Nanobody mutations against a MazF family transcriptional regulator

The nanobody covers a surface formed by the C-terminal helix and nearby loops of its target, a MazF family transcriptional regulator from Lactobacillaceae. All structures and binding effects here are computed, not measured, and may be mistaken.

Target: MSKYPLQGDVIIIDAEPHAGRESGGHDVESGNIRRHMVVMSSDDYNRRTGLVLALPITTSDRASGSPAYYPILIPGGRNGVKGYVFLWQLQNYDYIARHGRVVNRISTNQYQDLLLNVKDMLDI

Starting nanobody: EVQLLESGGGEVQPGGSLRLSCAASGFTFSGYLMSWYRQAPGKQREWVSTISKKGSTAYAESVKGRFTISRDNAKNTLYLQMSSLRAEDTAVYYCARRRIYPRGLSPDDFYVWGQGTLVTVKP

Predicted complex (target, then binder):
């Protein structure tokens, strides 16, 4: 079992502290500082650096402005994920220091679609 | 202001072909990722295909090899060439401008959808 996540993994991490418009914890006011994210960075990057480049997922109705984009529904009981991927916040986090845990994985085709958005954001 | 107008839907026999078009106005078409989605009766809207500003493409597994997305930036038009059509392809097809980031940095609704065009593949 890998200590570090793989490309396309859905992880949960401690997302606090955050600043400004950065995505933070799921419900910070009630003490829930965790957030689901999709790992975009390569397996080699993750292993060698201990970091991830990842896109946050939200379950908030506030993200209904993006519902046609990525309704994520990944079955798995307690590890199932339903929500929306935010494509404009590619975040760089220390996976271990933020107590990361792999909970699921997106499909290869979904990963390729998300990668097109990341490339577009970087103009490549 | 921003508008997407789909056309080209209709009835077709299994194994047939259709070409959908989406005319865009009110924004710089060449500067955006564009996608096709579809929604069958009683089902959730599903992603079909995406094309980037530079022409890179991605397809849902269910349509890969049968559908081809393309764009003509000079005509502000997105296309979906559909071939080898099957009954499960019956749906309303929607053109969508994929937003990368909101105007003013808000994640509020920046998705622009067309009205849809109906494709019916006879059993």

Numbering is sequential along each chain, not by an antibody scheme. Each round mutates the template, the best design so far, which changes only when a variant outperforms it.

1. Isoleucine goes in place of Arg97 and leucine in place of Arg99, two CDR3 residues without steady target contacts. The pair is predicted to be beneficial and enters the template. Ile97 grazes target Pro67, while Leu99 packs against target Leu87 and Trp88, a hydrophobic patch that probably suits leucine better than a charged side chain.

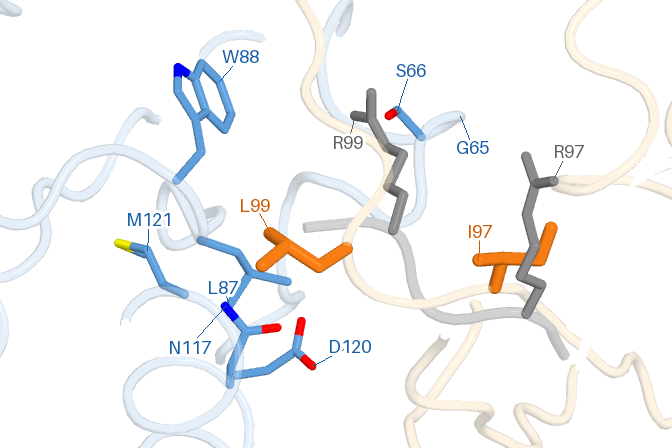
Arg97 to isoleucine and Arg99 to leucine near target Leu87 and Trp88, with old side chains gray, new ones orange and target residues blue. Only one of the repeated predictions is pictured each time, with dashes for its possible hydrogen bonds; the discussion ignores those that don't recur across predictions.

2. CDR3 takes arginine in place of Tyr101, which rests on target Trp88, and asparagine in place of Tyr111, which rests on target Pro67. The variant outperforms the template in silico and replaces it. Arg101 has no lasting partner, but Asn111 hydrogen-bonds to target Ser66, and framework Gln44 to the backbone of target Gly83. The smaller polar residue may fit this loop better, though neither mutation is tested alone.

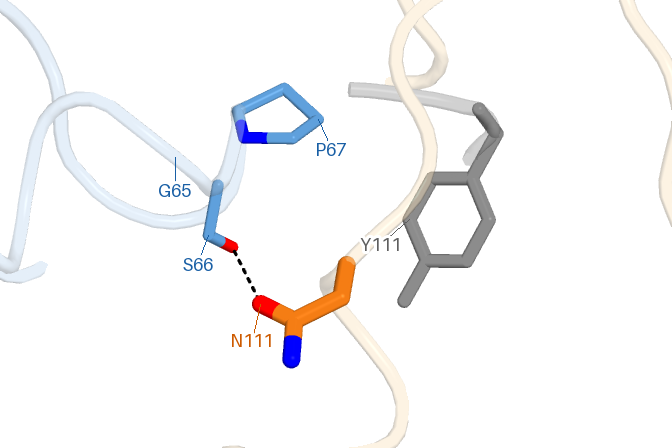
Tyr111 to asparagine, overlaid beside target Gly65, Ser66 and Pro67.

3. This round puts tyrosine in place of both Ile100 and Gly104 in CDR3. The isoleucine has no steady contact, and the glycine brushes target Arg21. The result is predicted to be deleterious. Tyr100 skims target Leu87, Trp88, Asp120 and Met121, Tyr104 finds no partner, and the pose shifts, perhaps to accommodate the bulk.

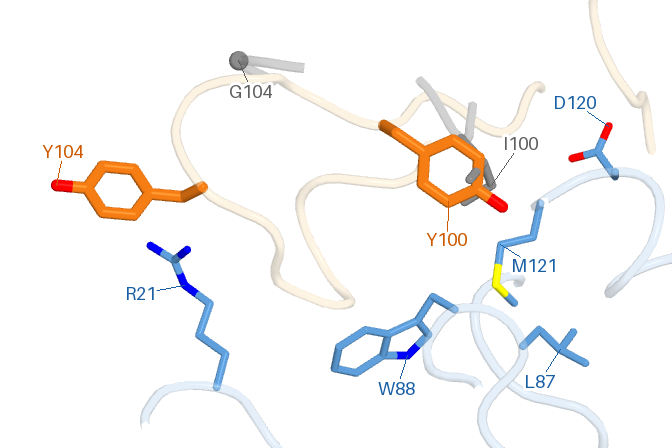
Ile100 and Gly104 to tyrosine, overlaid near target Arg21, Trp88 and Asp120.

4. Tyrosine in place of Ile100 comes with glutamate in place of Asp108, at CDR3 positions lacking steady contacts. In silico, the variant underperforms by a wide margin. Tyr100 meets target Trp88 and Glu108 stays free, but framework Gln44 and Trp47 lose contacts, which may outweigh the gain.

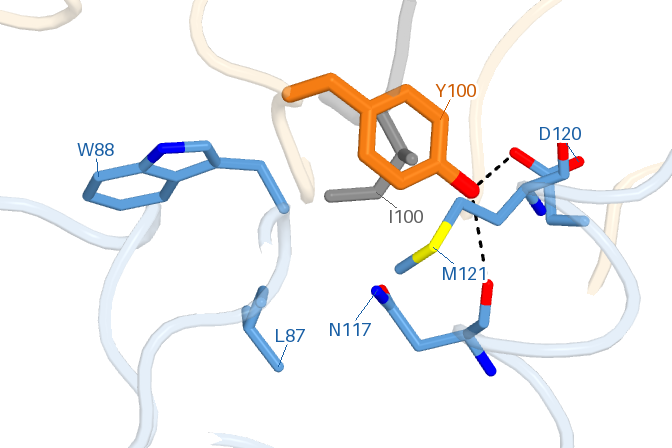
Ile100 to tyrosine near target Leu87, Trp88 and Met121.

5. CDR3 receives tyrosine in place of both Ala96 and Arg98. Ala96 touches target Pro67, while Arg98 lies against target Tyr70 and Leu87, forms a salt bridge with Asp113 and hydrogen-bonds to Asn117. The pair is predicted to be strongly deleterious. No reliable pose emerges, and crowding or loss of the salt bridge could be responsible.

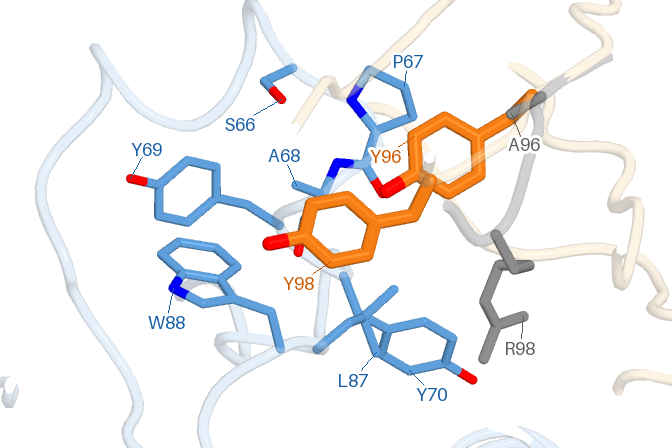
Ala96 and Arg98 to tyrosine, overlaid near target Pro67, Tyr70 and Leu87.

6. Arginine goes in place of CDR2 Tyr59, whose backbone hydrogen-bonds to target Asn109, and aspartate in place of CDR3 Leu105, which grazes target Arg21. This design underperforms in silico. Both contacts persist, and although framework Trp113 loses its bond to the backbone of target Ser64, the contacts offer no clear explanation.

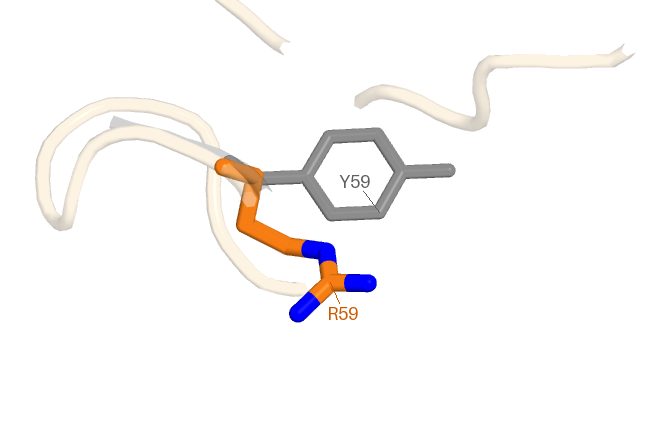
Tyr59 to arginine, with no target residue close enough to draw.

7. The mutations are glycine in place of CDR1 Leu33, which packs against target Leu116 and Asp120, and leucine in place of CDR3 Phe110, which brushes target Ser66 and Pro67. Together they are predicted to be deleterious. The Gly33 backbone hydrogen-bonds to target Asp120, but the leucine's packing is gone and Leu110 has no steady contact. Either loss could matter.

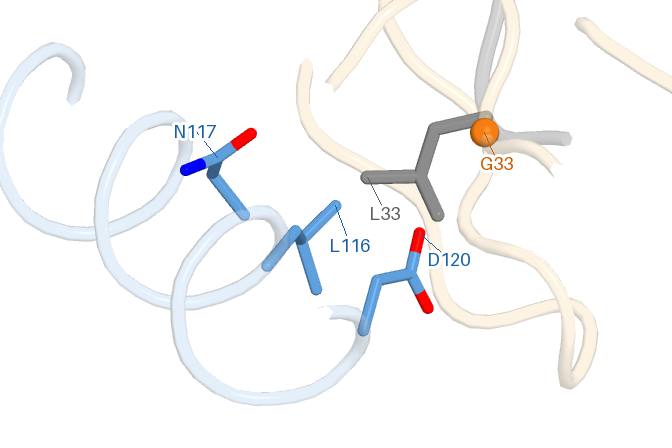
Leu33 to glycine beside target Leu116, Asn117 and Asp120.

8. Alanine in place of Phe110 alone removes the ring that lightly touches target Ser66 and Pro67. The variant greatly underperforms in silico. Ala110 makes no steady contact, and framework Gln44 and Trp47 lose their links to target Gly83 and Gln110, respectively. The ring may help seat the nanobody more than its own contacts suggest.

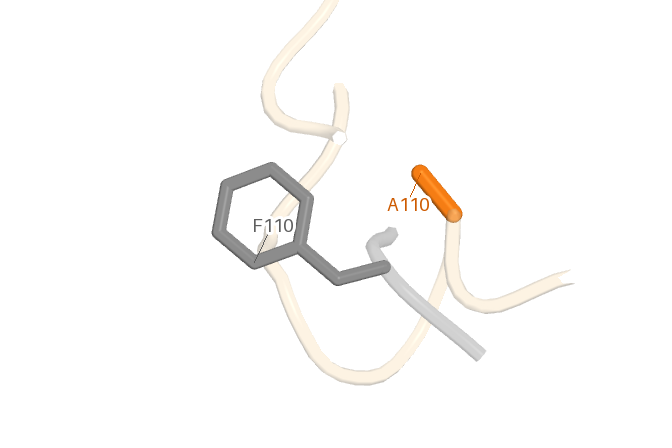
Phe110 to alanine in overlay, with no target residue close enough to draw.

9. Tyrosine in place of Ile100, which has no steady partner, is now the only mutation. It is predicted to be strongly deleterious. Tyr100 merely grazes target Leu87, Trp88 and Asp120, while binder Gln44 and Ala96 lose contacts. Gln44 leaves target Pro71 in rounds 3 and 4 too, suggesting that this ring disturbs the wider fit.

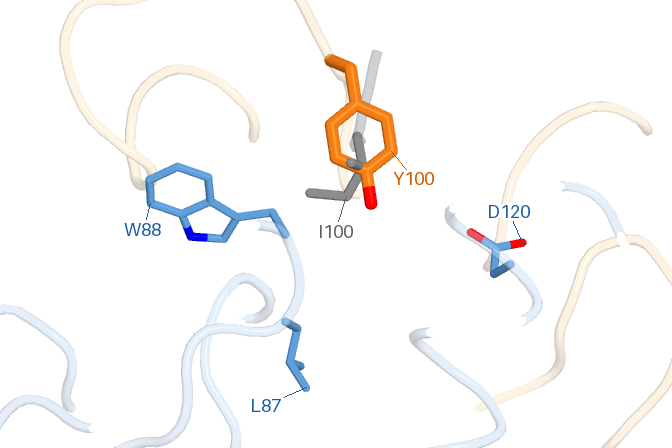
Ile100 to tyrosine, overlaid near target Leu87, Trp88 and Asp120.

10. Tyrosine goes in place of both Leu33, which sits on target Leu116 and Asp120, and Phe110, which skims target Ser66 and Pro67. The design underperforms severely in silico. It has no dependable pose, so crowding against the target helix is only a guess.

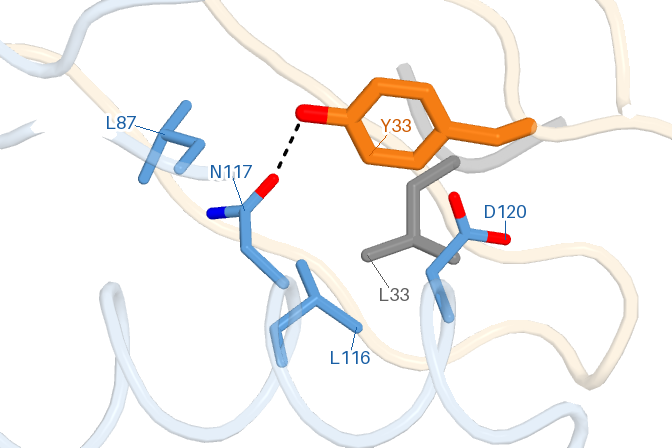
Leu33 to tyrosine near target Leu87, Leu116 and Asp120.

11. CDR2 takes asparagine in place of Thr50, which hydrogen-bonds to target Asp113 and packs against Leu116. The predicted effect is strongly deleterious, and the nanobody cannot be placed with confidence. Threonine probably fits because it offers a hydroxyl to the acid and a methyl to the leucine, a combination asparagine lacks.

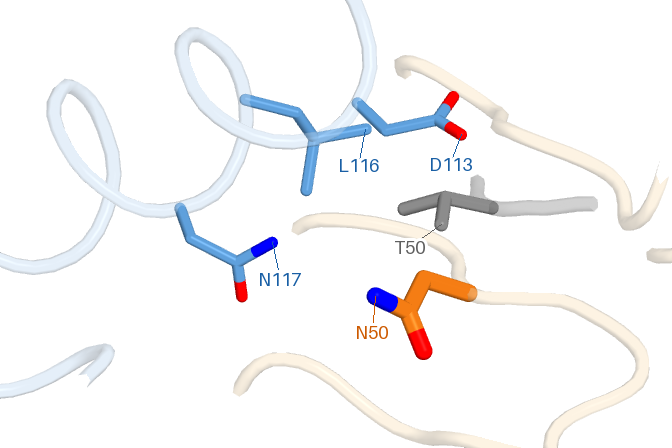
Thr50 to asparagine beside target Asp113, Leu116 and Asn117.

12. Arginine in place of CDR2 Ser56, which brushes target Leu116, accompanies leucine in place of Phe110, which brushes target Ser66 and Pro67. In silico, the pair underperforms heavily. Arg56 reaches target Leu116 and the Ile124 backbone but lies near the positive Lys119, and Leu110 has no steady contact. Repulsion and the missing ring may both contribute.

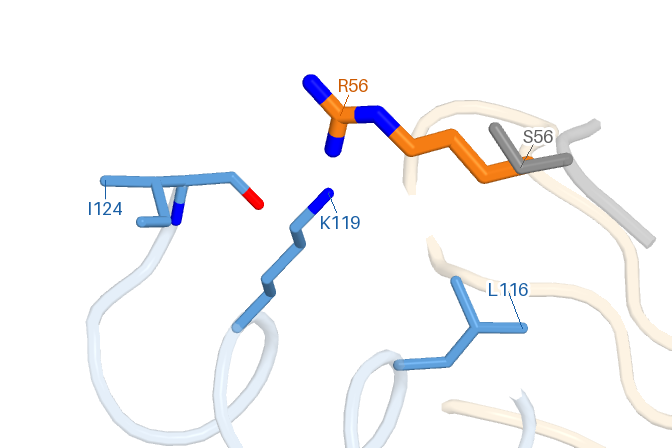
Ser56 to arginine near target Leu116, Lys119 and Ile124.

13. This variant has arginine in place of Leu33, which rests on target Leu116 and Asp120, and aspartate in place of Gly104, which grazes target Arg21. It is predicted to be highly deleterious. Despite opposite charges near both sites, no reliable pose results, possibly because position 33 needs compact hydrophobic packing.

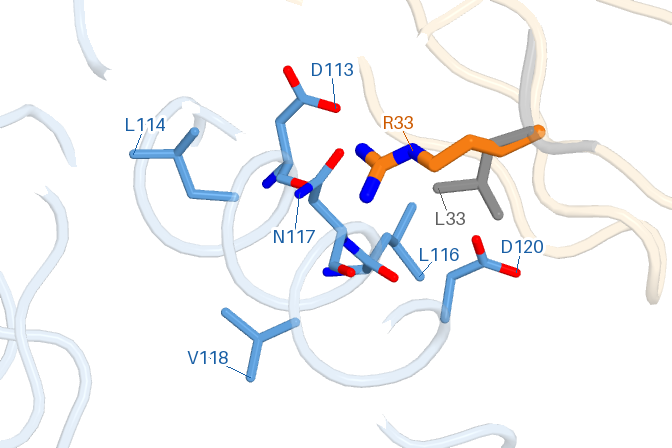
Leu33 to arginine, overlaid near target Asp113, Leu116 and Asp120.

14. Aspartate goes in place of Ser56, which lightly touches target Leu116. The mutation is predicted to be beneficial and joins the template. Asp56 just reaches target Leu116 and Lys119; elsewhere, binder Leu99 regains packing against target Leu87 and binder Pro107 leaves target Trp88. Attraction to the lysine is a plausible reason, consistent with round 12, although no salt bridge appears here.

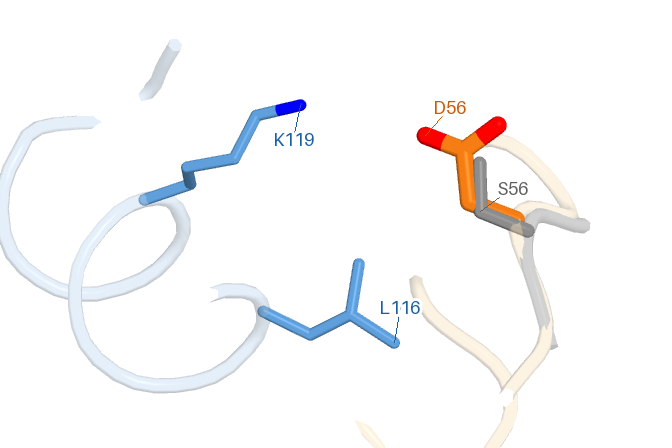
Ser56 to aspartate beside target Leu116 and Lys119.

15. Serine in place of CDR2 Ala58, which touches target Asp113, is paired with leucine in place of Arg98, which forms a salt bridge with that aspartate and contacts target Ala68, Tyr70 and Leu87. The variant greatly underperforms in silico. The pose shifts, Ser58 skims target Asp113 and Leu116, and Leu98 touches only target Ala68. The lost salt bridge is a likely cause, though it is not isolated.

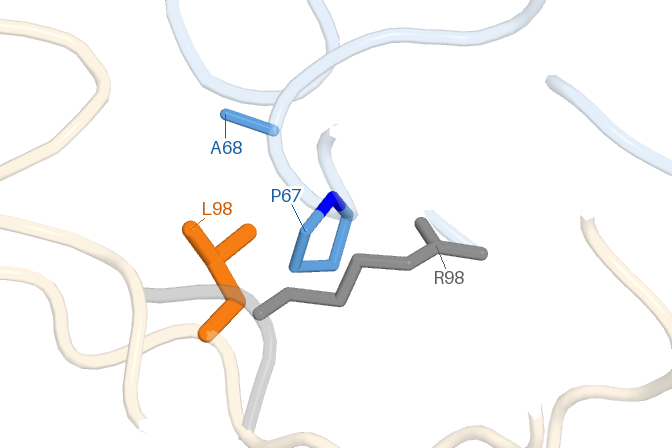
Arg98 to leucine, overlaid near target Pro67 and Ala68.

16. CDR3 takes arginine in place of Leu99, which packs against target Ala68, Leu87 and Trp88. This reversal is predicted to be strongly deleterious. Arg99 leaves the hydrophobic patch and lies against target Asp120, supporting the idea that leucine's packing contributes to the gain in round 1.

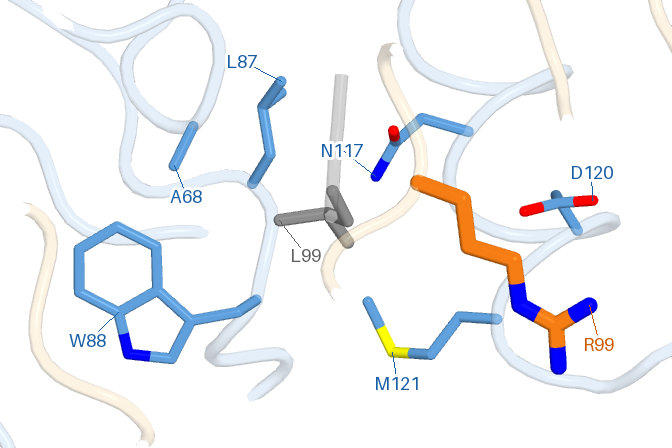
Leu99 to arginine near target Ala68, Leu87, Trp88 and Asp120.

17. Asparagine goes in place of Leu99 and methionine in place of Phe110. In this template both old residues rest on target Ala68 and Trp88, and Leu99 also on target Leu87. The design underperforms by a large margin in silico. Neither new residue holds a contact, and the lost hydrophobic cover probably outweighs a new salt bridge from binder Asp56 to target Lys119.

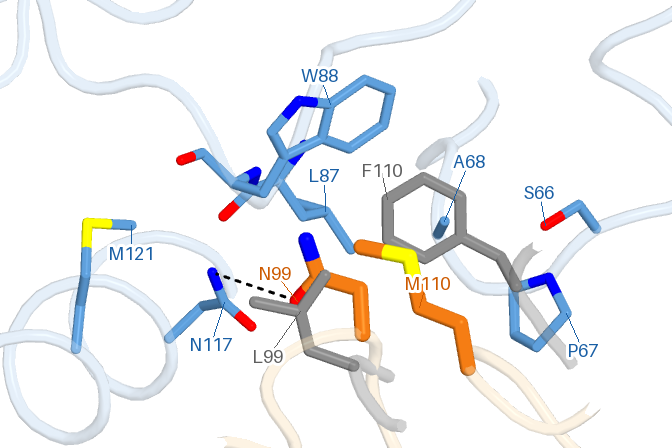
Leu99 to asparagine and Phe110 to methionine near target Ala68, Leu87 and Trp88.

18. Lysine in place of Thr50, the partner of target Asp113 and Leu116, comes with tryptophan in place of CDR3 Pro107, which lies against target Arg21. The pair is predicted to be highly deleterious. There is no trustworthy pose to interpret, but either larger side chain might obstruct the fit.

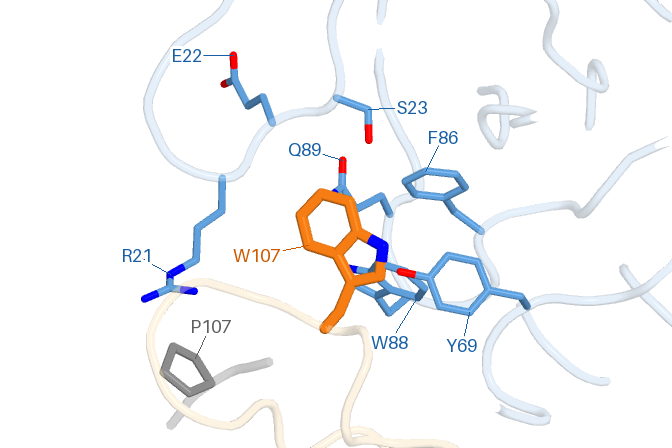
Pro107 to tryptophan, overlaid near target Arg21, Phe86 and Trp88.

The best design is the template from round 14, carrying Asp56, Ile97, Leu99, Arg101 and Asn111. It far outperforms the starting nanobody in silico, and its interface is predicted with confidence.

Final nanobody: EVQLLESGGGEVQPGGSLRLSCAASGFTFSGYLMSWYRQAPGKQREWVSTISKKGDTAYAESVKGRFTISRDNAKNTLYLQMSSLRAEDTAVYYCAIRLIRPRGLSPDDFNVWGQGTLVTVKP

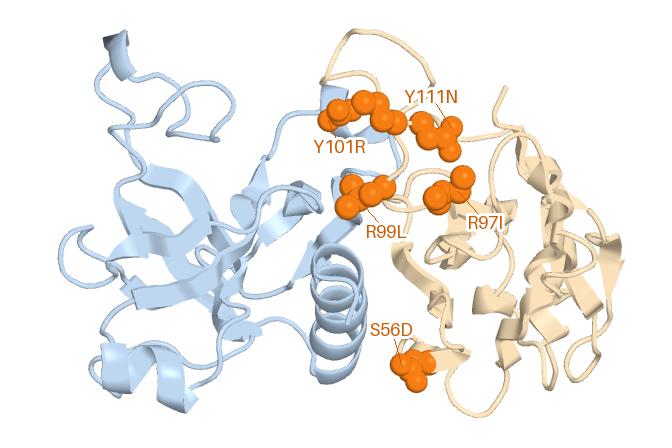
The final complex, with the target pale blue, the nanobody pale orange and side chains that differ from the start as orange spheres.

Along the target helix, the predictions favor binder Arg98 and Thr50 as charged and hydroxyl partners for target Asp113, binder Leu33 against target Leu116, and an acid at binder position 56 near target Lys119. The target's Ala68, Leu87 and Trp88 patch favors hydrophobic cover from the binder's aliphatic Leu99 and aromatic Phe110. Framework Tyr37, Gln44, Trp47 and Trp113 extend the modelled interface, although none is tested by mutation. On the binder, the predictions argue against tyrosine at 100, arginine at 99, asparagine at 50 and removing the ring at 110. Replacing Leu33 or Arg98 also looks unfavorable, though that evidence comes only from paired mutations.